# Side-chain variants of a minibinder against a DUF3658 domain-containing protein

The target is a DUF3658 domain-containing protein from an unclassified Methylobacterium.

Target sequence: MDQPVAMSIADVSVAAMIDDEIMRAAKERWQKVAMITAIIIHANLRRGINDTAIAERIKLLVSLGKLEVQGNLDRMRYSEVRLPPR

Starting binder sequence: NLLNAVVALLKRQSPETRRKLLDRLARENQSPERQRIIRELRRIAARIERGEEVEEATEEAAEGFESEEEMQIIADLFVQMREIVRELAAEAAA

Here is the predicted structure of the unmutated complex.
Amino acid sequence: MDQPVAMSIADVSVAAMIDDEIMRAAKERWQKVAMITAIIIHANLRRGINDTAIAERIKLLVSLGKLEVQGNLDRMRYSEVRLPPR
Amino acid sequence: NLLNAVVALLKRQSPETRRKLLDRLARENQSPERQRIIRELRRIAARIERGEEVEEATEEAAEGFESEEEMQIIADLFVQMREIVRELAAEAAA
Repeated sequence: MDQPVAMSIADVSVAAMIDDEIMRAAKERWQKVAMITAIIIHANLRRGINDTAIAERIKLLVSLGKLEVQGNLDRMRYSEVRLPPR
Repeated sequence: NLLNAVVALLKRQSPETRRKLLDRLARENQSPERQRIIRELRRIAARIERGEEVEEATEEAAEGFESEEEMQIIADLFVQMREIVRELAAEAAA
């Protein structure tokens, strides 16, 4: 019985890859979210990664304290993120 | 180069969506720097409409936009273009 579980497993794998790419692109200095998003999409063109998915992962990483934010994450073209100190 | 991602997005659109996208993009991005980039995108779009290969034209345009500032603008436009495509799709479904 091939339930949507396979999509859930694939979604978790894609989400982990997106998180990894975000953390790799982020720096201790402020980085524009739009730039991080474009880099990830460009590096993964054949996967068809949704920029909405990238935005949701960035919001999650901020909520978990893995990224700091300035600006408005609901307006990702107008926000920046960085790695927290230490 | 990020311009390749922009061109790939243009190639996936119907002729009508491509036109609406570029028109809206141009209206929302009035600075001379952004207008120069959008003008190149319109030239590439015209080649797509004619069924022409665009790889050389894309590479030539990319050579003209190599500064960090220009790359930041292209990244912003790319994200904006994807937002516009979603908006146009939602309007068509309504």

All structures and effects on binding described here are computed predictions, untested by experiment.

## L2→I

The binder mutation L2→I leaves predicted affinity essentially unchanged, so the start remains the running best. In helix 1, leucine rests against target M35, A38 and H42. Isoleucine keeps the first two contacts and loses H42, which suggests that this position need not reach the histidine.

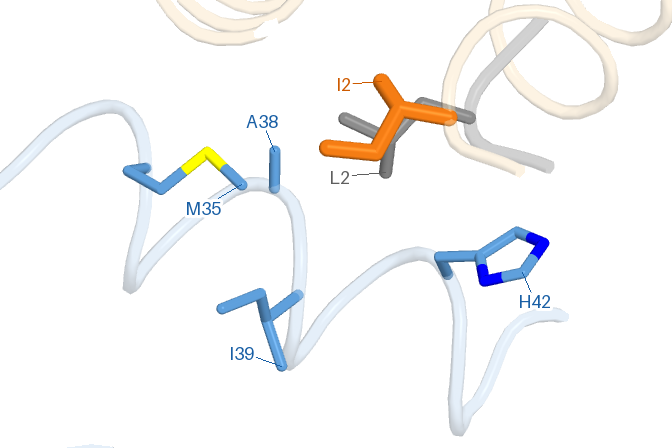
L2→I beside target M35, A38, I39 and H42, with the old side chain gray, the new one orange and target residues blue. Throughout, dashed lines are the polar contacts of just the one model drawn; only those that persist from model to model count as bonds in the text.

## V79→A/R82→P

This variant ranks far lower and is discarded. In binder helix 5, V79 nestles among target A34, T37, M76 and R77, while R82 lies against target I41, hydrogen-bonds to the I49 backbone and forms a salt bridge with D51. The variant has no reliable modelled placement. Alanine may leave a gap and proline may distort the helix, but their effects cannot be separated.

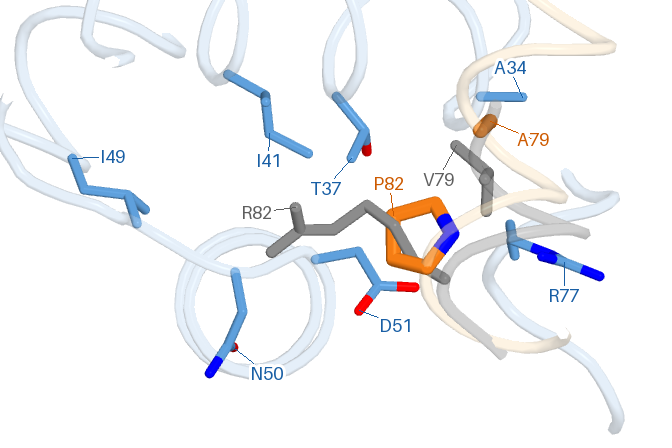
V79→A/R82→P with target A34, T37, I41, I49, D51 and R77.

## Q80→D

Predicted affinity falls sharply with Q80→D, and glutamine stays. From helix 5, Q80 lies along target R77 and hydrogen-bonds to it. Aspartate might seem a natural partner for arginine, but no dependable binding mode emerges. It may be too short, or its charge may be unwelcome one turn from binder D76.

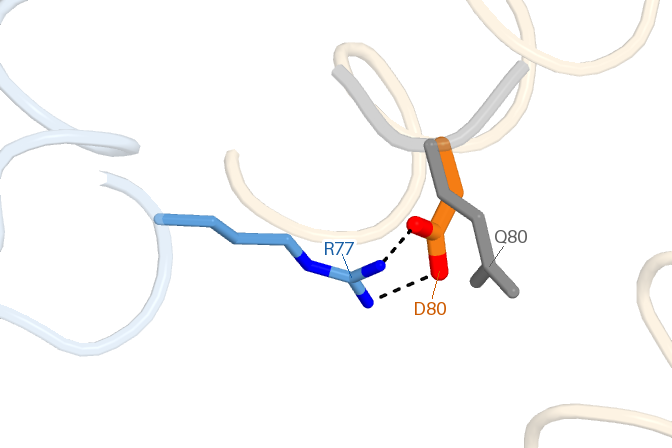
Q80→D next to target R77.

## A75→G

A75→G is predicted to impair binding and is not kept. The methyl group of A75, in helix 5, contacts target M35. The variant's position on the target is uncertain, but glycine removes that methyl group and generally makes helices less stable, and either could account for the loss.

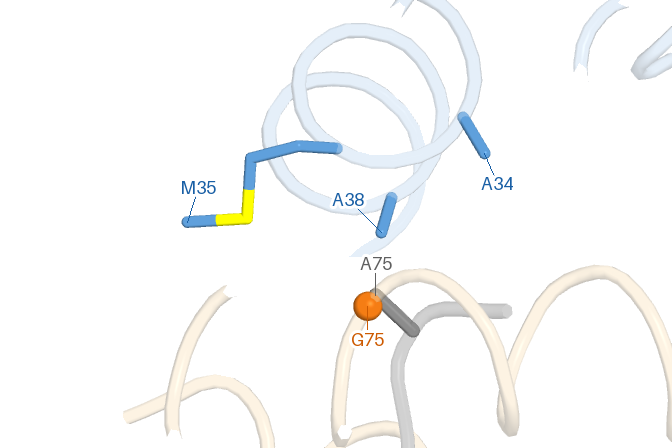
A75→G near target A34, M35 and A38.

## R12→K/M71→Q

This pair is predicted to improve binding, and both mutations enter the running best. Position 12, in helix 1, makes no persistent target contact as arginine or lysine. Position 71, in helix 5, only grazes target M35 before and after. The contacts do not explain the gain, and neither mutation can be credited alone.

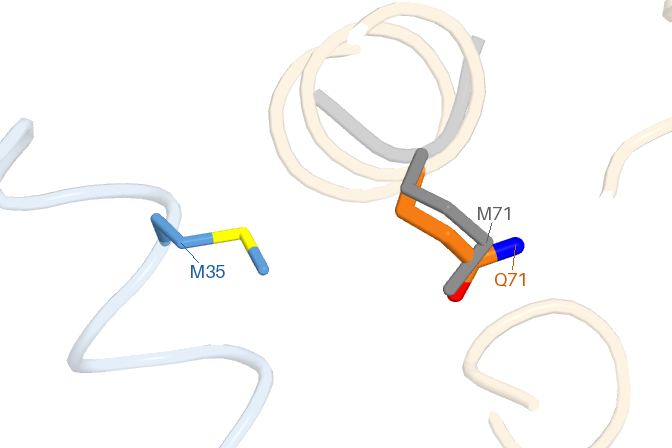
M71→Q beside target M35.

## F78→W/R82→Q

F78→W/R82→Q is expected to give a much weaker binder than the running best and is set aside. In helix 5, F78 presses against target A38 and I41, while binder R82 contacts I41 and pairs with the target's D51. The new contacts cannot be assigned with confidence. Tryptophan may be too bulky for this surface, and glutamine gives up the salt bridge.

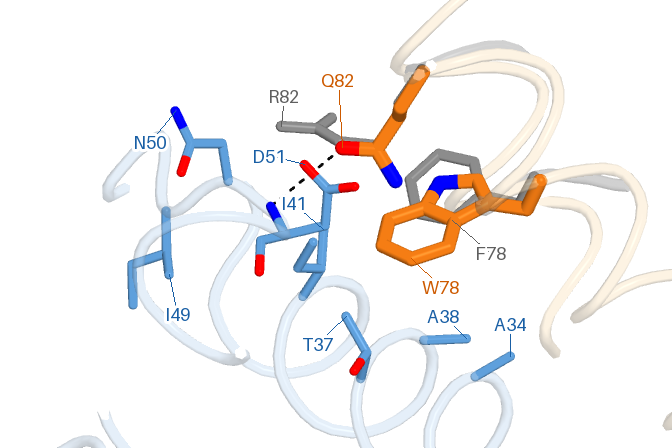
F78→W/R82→Q with target A38, I41, D51 and their neighbours.

## L2→I/M81→L

The variant L2→I/M81→L ranks lower, leaving the running best unchanged. Isoleucine again loses target H42, and neither residue at binder position 81, in helix 5, touches the target consistently. Because L2→I alone is neutral in the starting design, suspicion falls on M81→L, perhaps through packing within the binder.

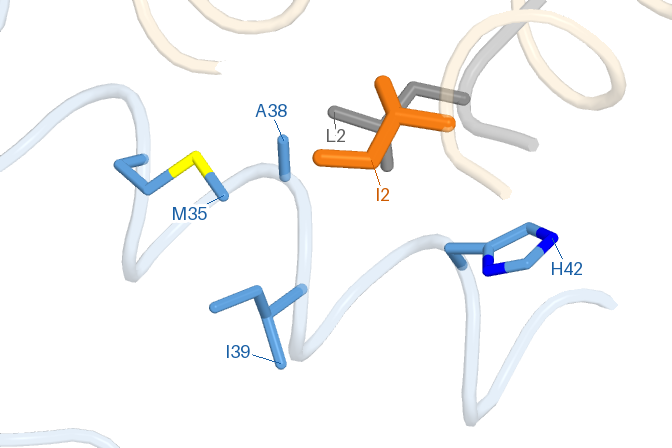
L2→I against target M35, A38, I39 and H42.

## Q71→I/R82→V

These mutations are predicted to destabilize the complex greatly and are dropped. Binder Q71 only brushes target M35, whereas binder R82 engages I41 and D51 on the target. No trustworthy pose is obtained for the variant. Valine may be too short to replace arginine, and both new residues are β-branched, a shape that could weaken helix 5.

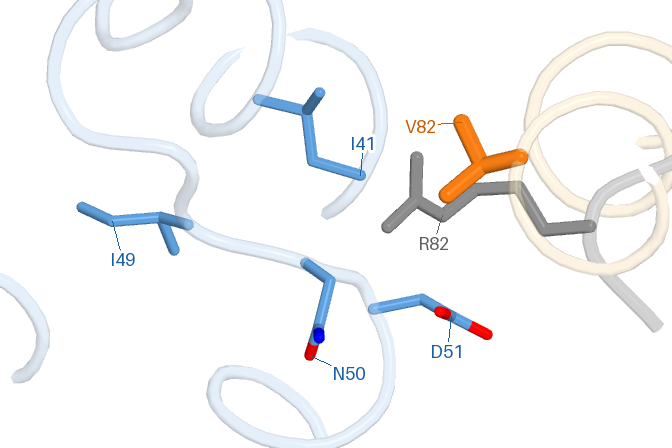
R82→V with target I41, I49, N50 and D51.

## L2→I/N4→R

With L2→I/N4→R, predicted affinity falls, and neither helix 1 mutation is retained. Position 2 loses target H42 as before, while position 4 makes only glancing contact with that histidine as either residue. The earlier neutral result for L2→I points to the arginine or the combination, although the contacts show no clear cause.

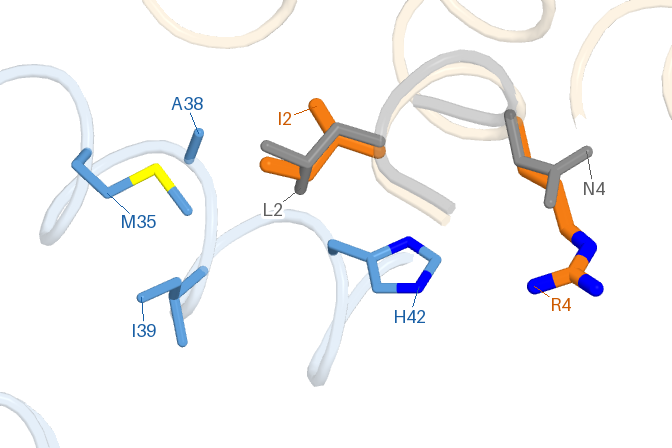
L2→I/N4→R near target M35, A38, I39 and H42.

## D76→E/E83→A

D76→E/E83→A ranks far below the running best and is rejected. Both sites lie in helix 5, where D76 forms a salt bridge with target R77 and E83 lightly touches the same arginine. The variant's binding geometry is unresolved. Glutamate preserves the charge at 76 but may misplace it, while alanine removes a nearby negative charge.

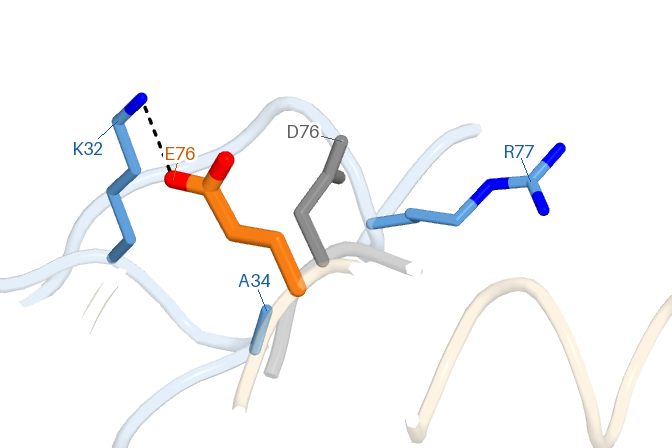
D76→E with target K32, A34 and R77.

## L2→W/R86→Y

This variant is predicted to impair binding severely, so the running best stands. Binder L2 sits against target M35, A38 and H42, and binder R86, in helix 5, makes a salt bridge to target D51. With no reliable arrangement to inspect, two explanations remain plausible: tryptophan crowds the target helix, or tyrosine fails to replace the charge pair.

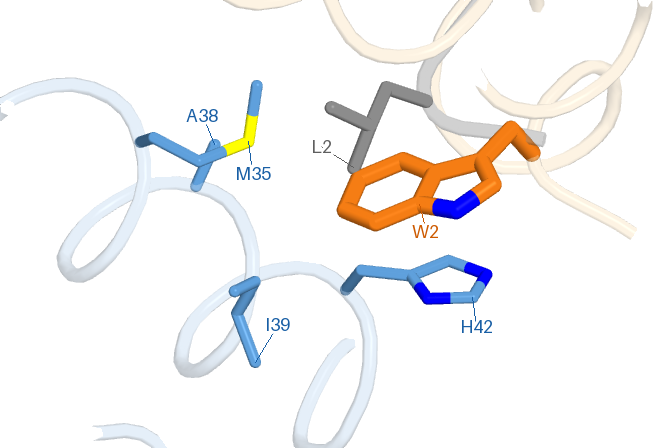
L2→W beside target M35, A38, I39 and H42.

## F78→L

Predicted affinity rises substantially with F78→L, which joins the running best. Leucine contacts target A38 and I41, just as phenylalanine does. Since this is a single mutation with unchanged partners, the gain probably reflects fit: a smaller aliphatic side chain may let helix 5 settle more comfortably against the target helix. That reading also agrees with the poor result for the variant containing W78.

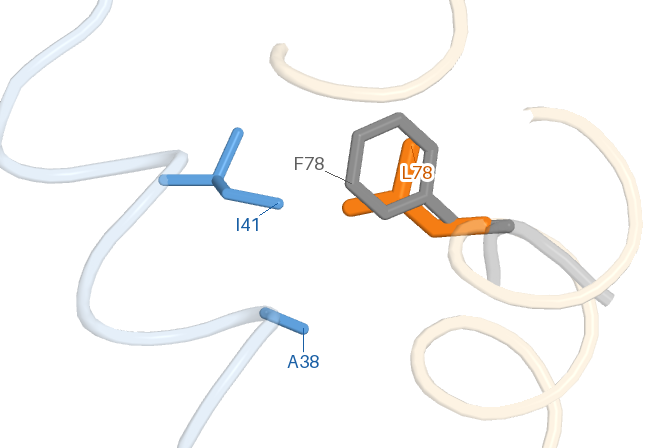
F78→L against target A38 and I41.

## A5→M/R82→F

A5→M/R82→F ranks much lower and is not carried forward. In helix 1, A5 contacts target H42, and methionine extends to target I41 as well. Binder F82 still lies against I41 and D51 of the target, but loses the salt bridge and the hydrogen bond to the I49 backbone. Binder L78 also loses its contact with I41, suggesting that the new side chains crowd it away.

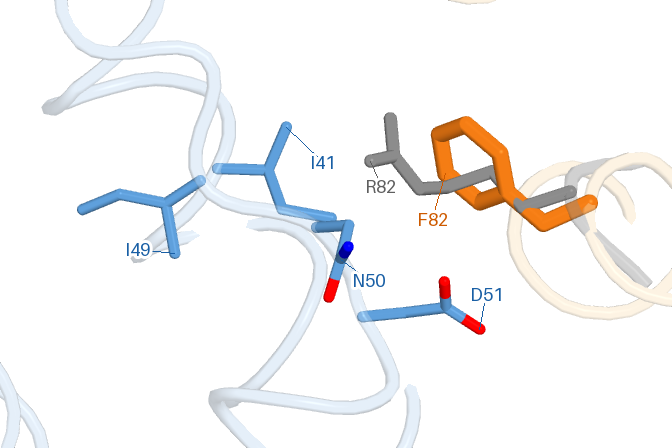
R82→F near target I41, I49, N50 and D51.

## Q71→M/D76→S

This variant is expected to be a weaker binder and is passed over. The binder adopts a different pose, in which position 71 exchanges a light touch on target M35 for packing against target H42. Serine at 76 lacks the salt bridge to target R77 and merely skims target M35 and A38. Losing that anchor may permit the shift, although the variant also reverses part of an earlier favorable pair.

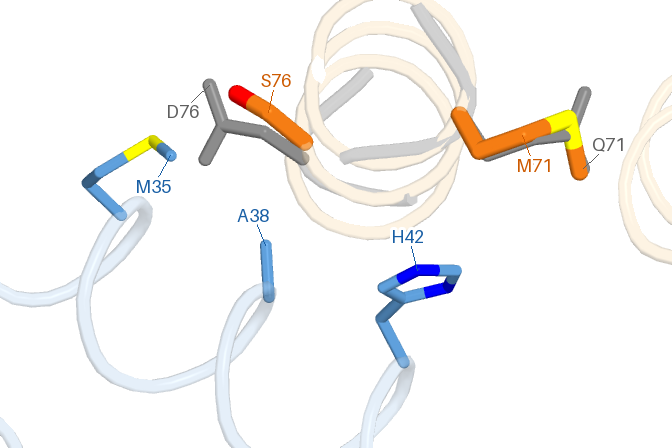
Q71→M/D76→S with target M35, A38 and H42, the old binder superimposed on the new pose.

## A75→Q

A75→Q is predicted to destabilize the complex strongly, so alanine remains. Binder A75 sits against target M35, and the glutamine variant cannot be placed with confidence. Taken with the glycine result, this suggests a tight space that suits a methyl group but cannot hold a longer, polar side chain.

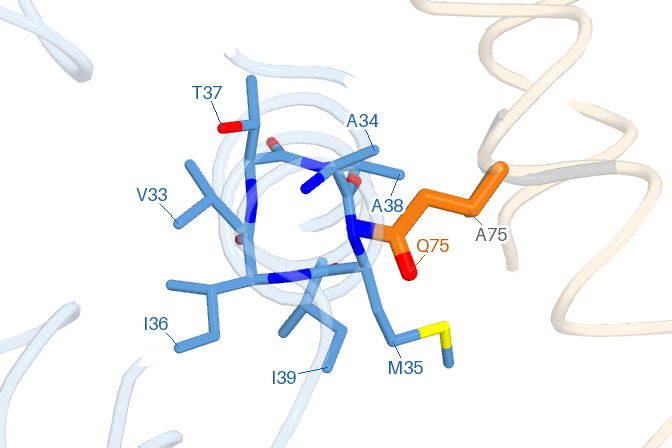
A75→Q laid onto the earlier design's pose, beside target V33 through I39.

## N4→W/R82→M

N4→W/R82→M ranks higher and becomes the running best. Binder position 4 only brushes target H42 and L45, before and after. Methionine at 82 preserves the packing against target I41 and D51 while giving up the salt bridge and backbone hydrogen bond, so those polar interactions appear dispensable here. Its flexible, unbranched chain may mimic the stalk of arginine better than the other replacements do, but either mutation could supply the gain.

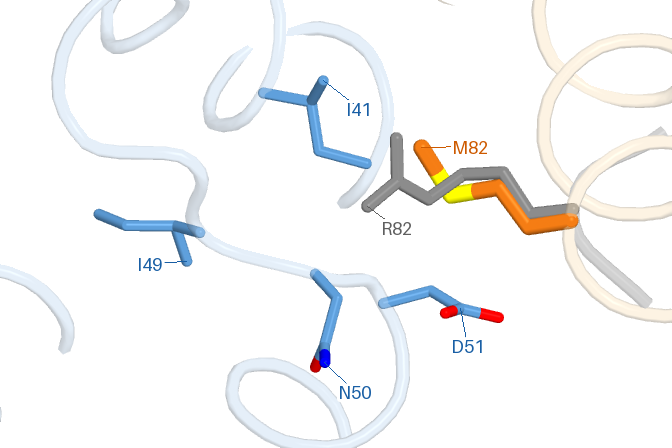
R82→M with target I41, I49, N50 and D51.

## N4→W/R12→K/M71→Q/F78→L/R82→M

The best design overall carries these five mutations. It ranks far higher than the start, and its interface is predicted with confidence.

Final binder sequence: NLLWAVVALLKKQSPETRRKLLDRLARENQSPERQRIIRELRRIAARIERGEEVEEATEEAAEGFESEEEQQIIADLLVQMMEIVRELAAEAAA

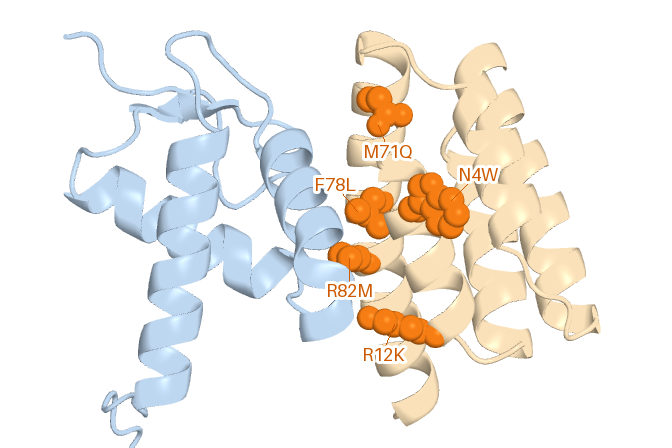
The whole final complex, with the target pale blue, the binder pale orange and side chains that differ from the start as orange spheres.

## What the target wants from a binder

The predictions favor a closely fitted nonpolar face on binder helix 5. Alanine at 75 meets target M35, leucine at 78 meets target A38 and I41, and valine at 79 sits among target A34, T37, M76 and R77. Single mutations support the choices at 75 and 78. Position 82 appears to suit a long, flexible side chain that reaches target I41, although it is never varied alone.

Polar contacts border this face. Binder D76 and E83 form salt bridges with target R77, to which binder Q80 adds a hydrogen bond. Binder R86 pairs with target D51, and binder E68 with target R29. Helix 1 contributes modest nonpolar side chains, with L2 and A5 against target H42 and A8 against target L45.

The predictions disfavor glycine or glutamine at 75, an aromatic ring in place of leucine at 78, and aspartate at 80. Less certainly, because the evidence comes from paired mutations, they also argue against added bulk at 2 and 5, proline, glutamine, valine or phenylalanine at 82, and replacing D76, V79 or R86.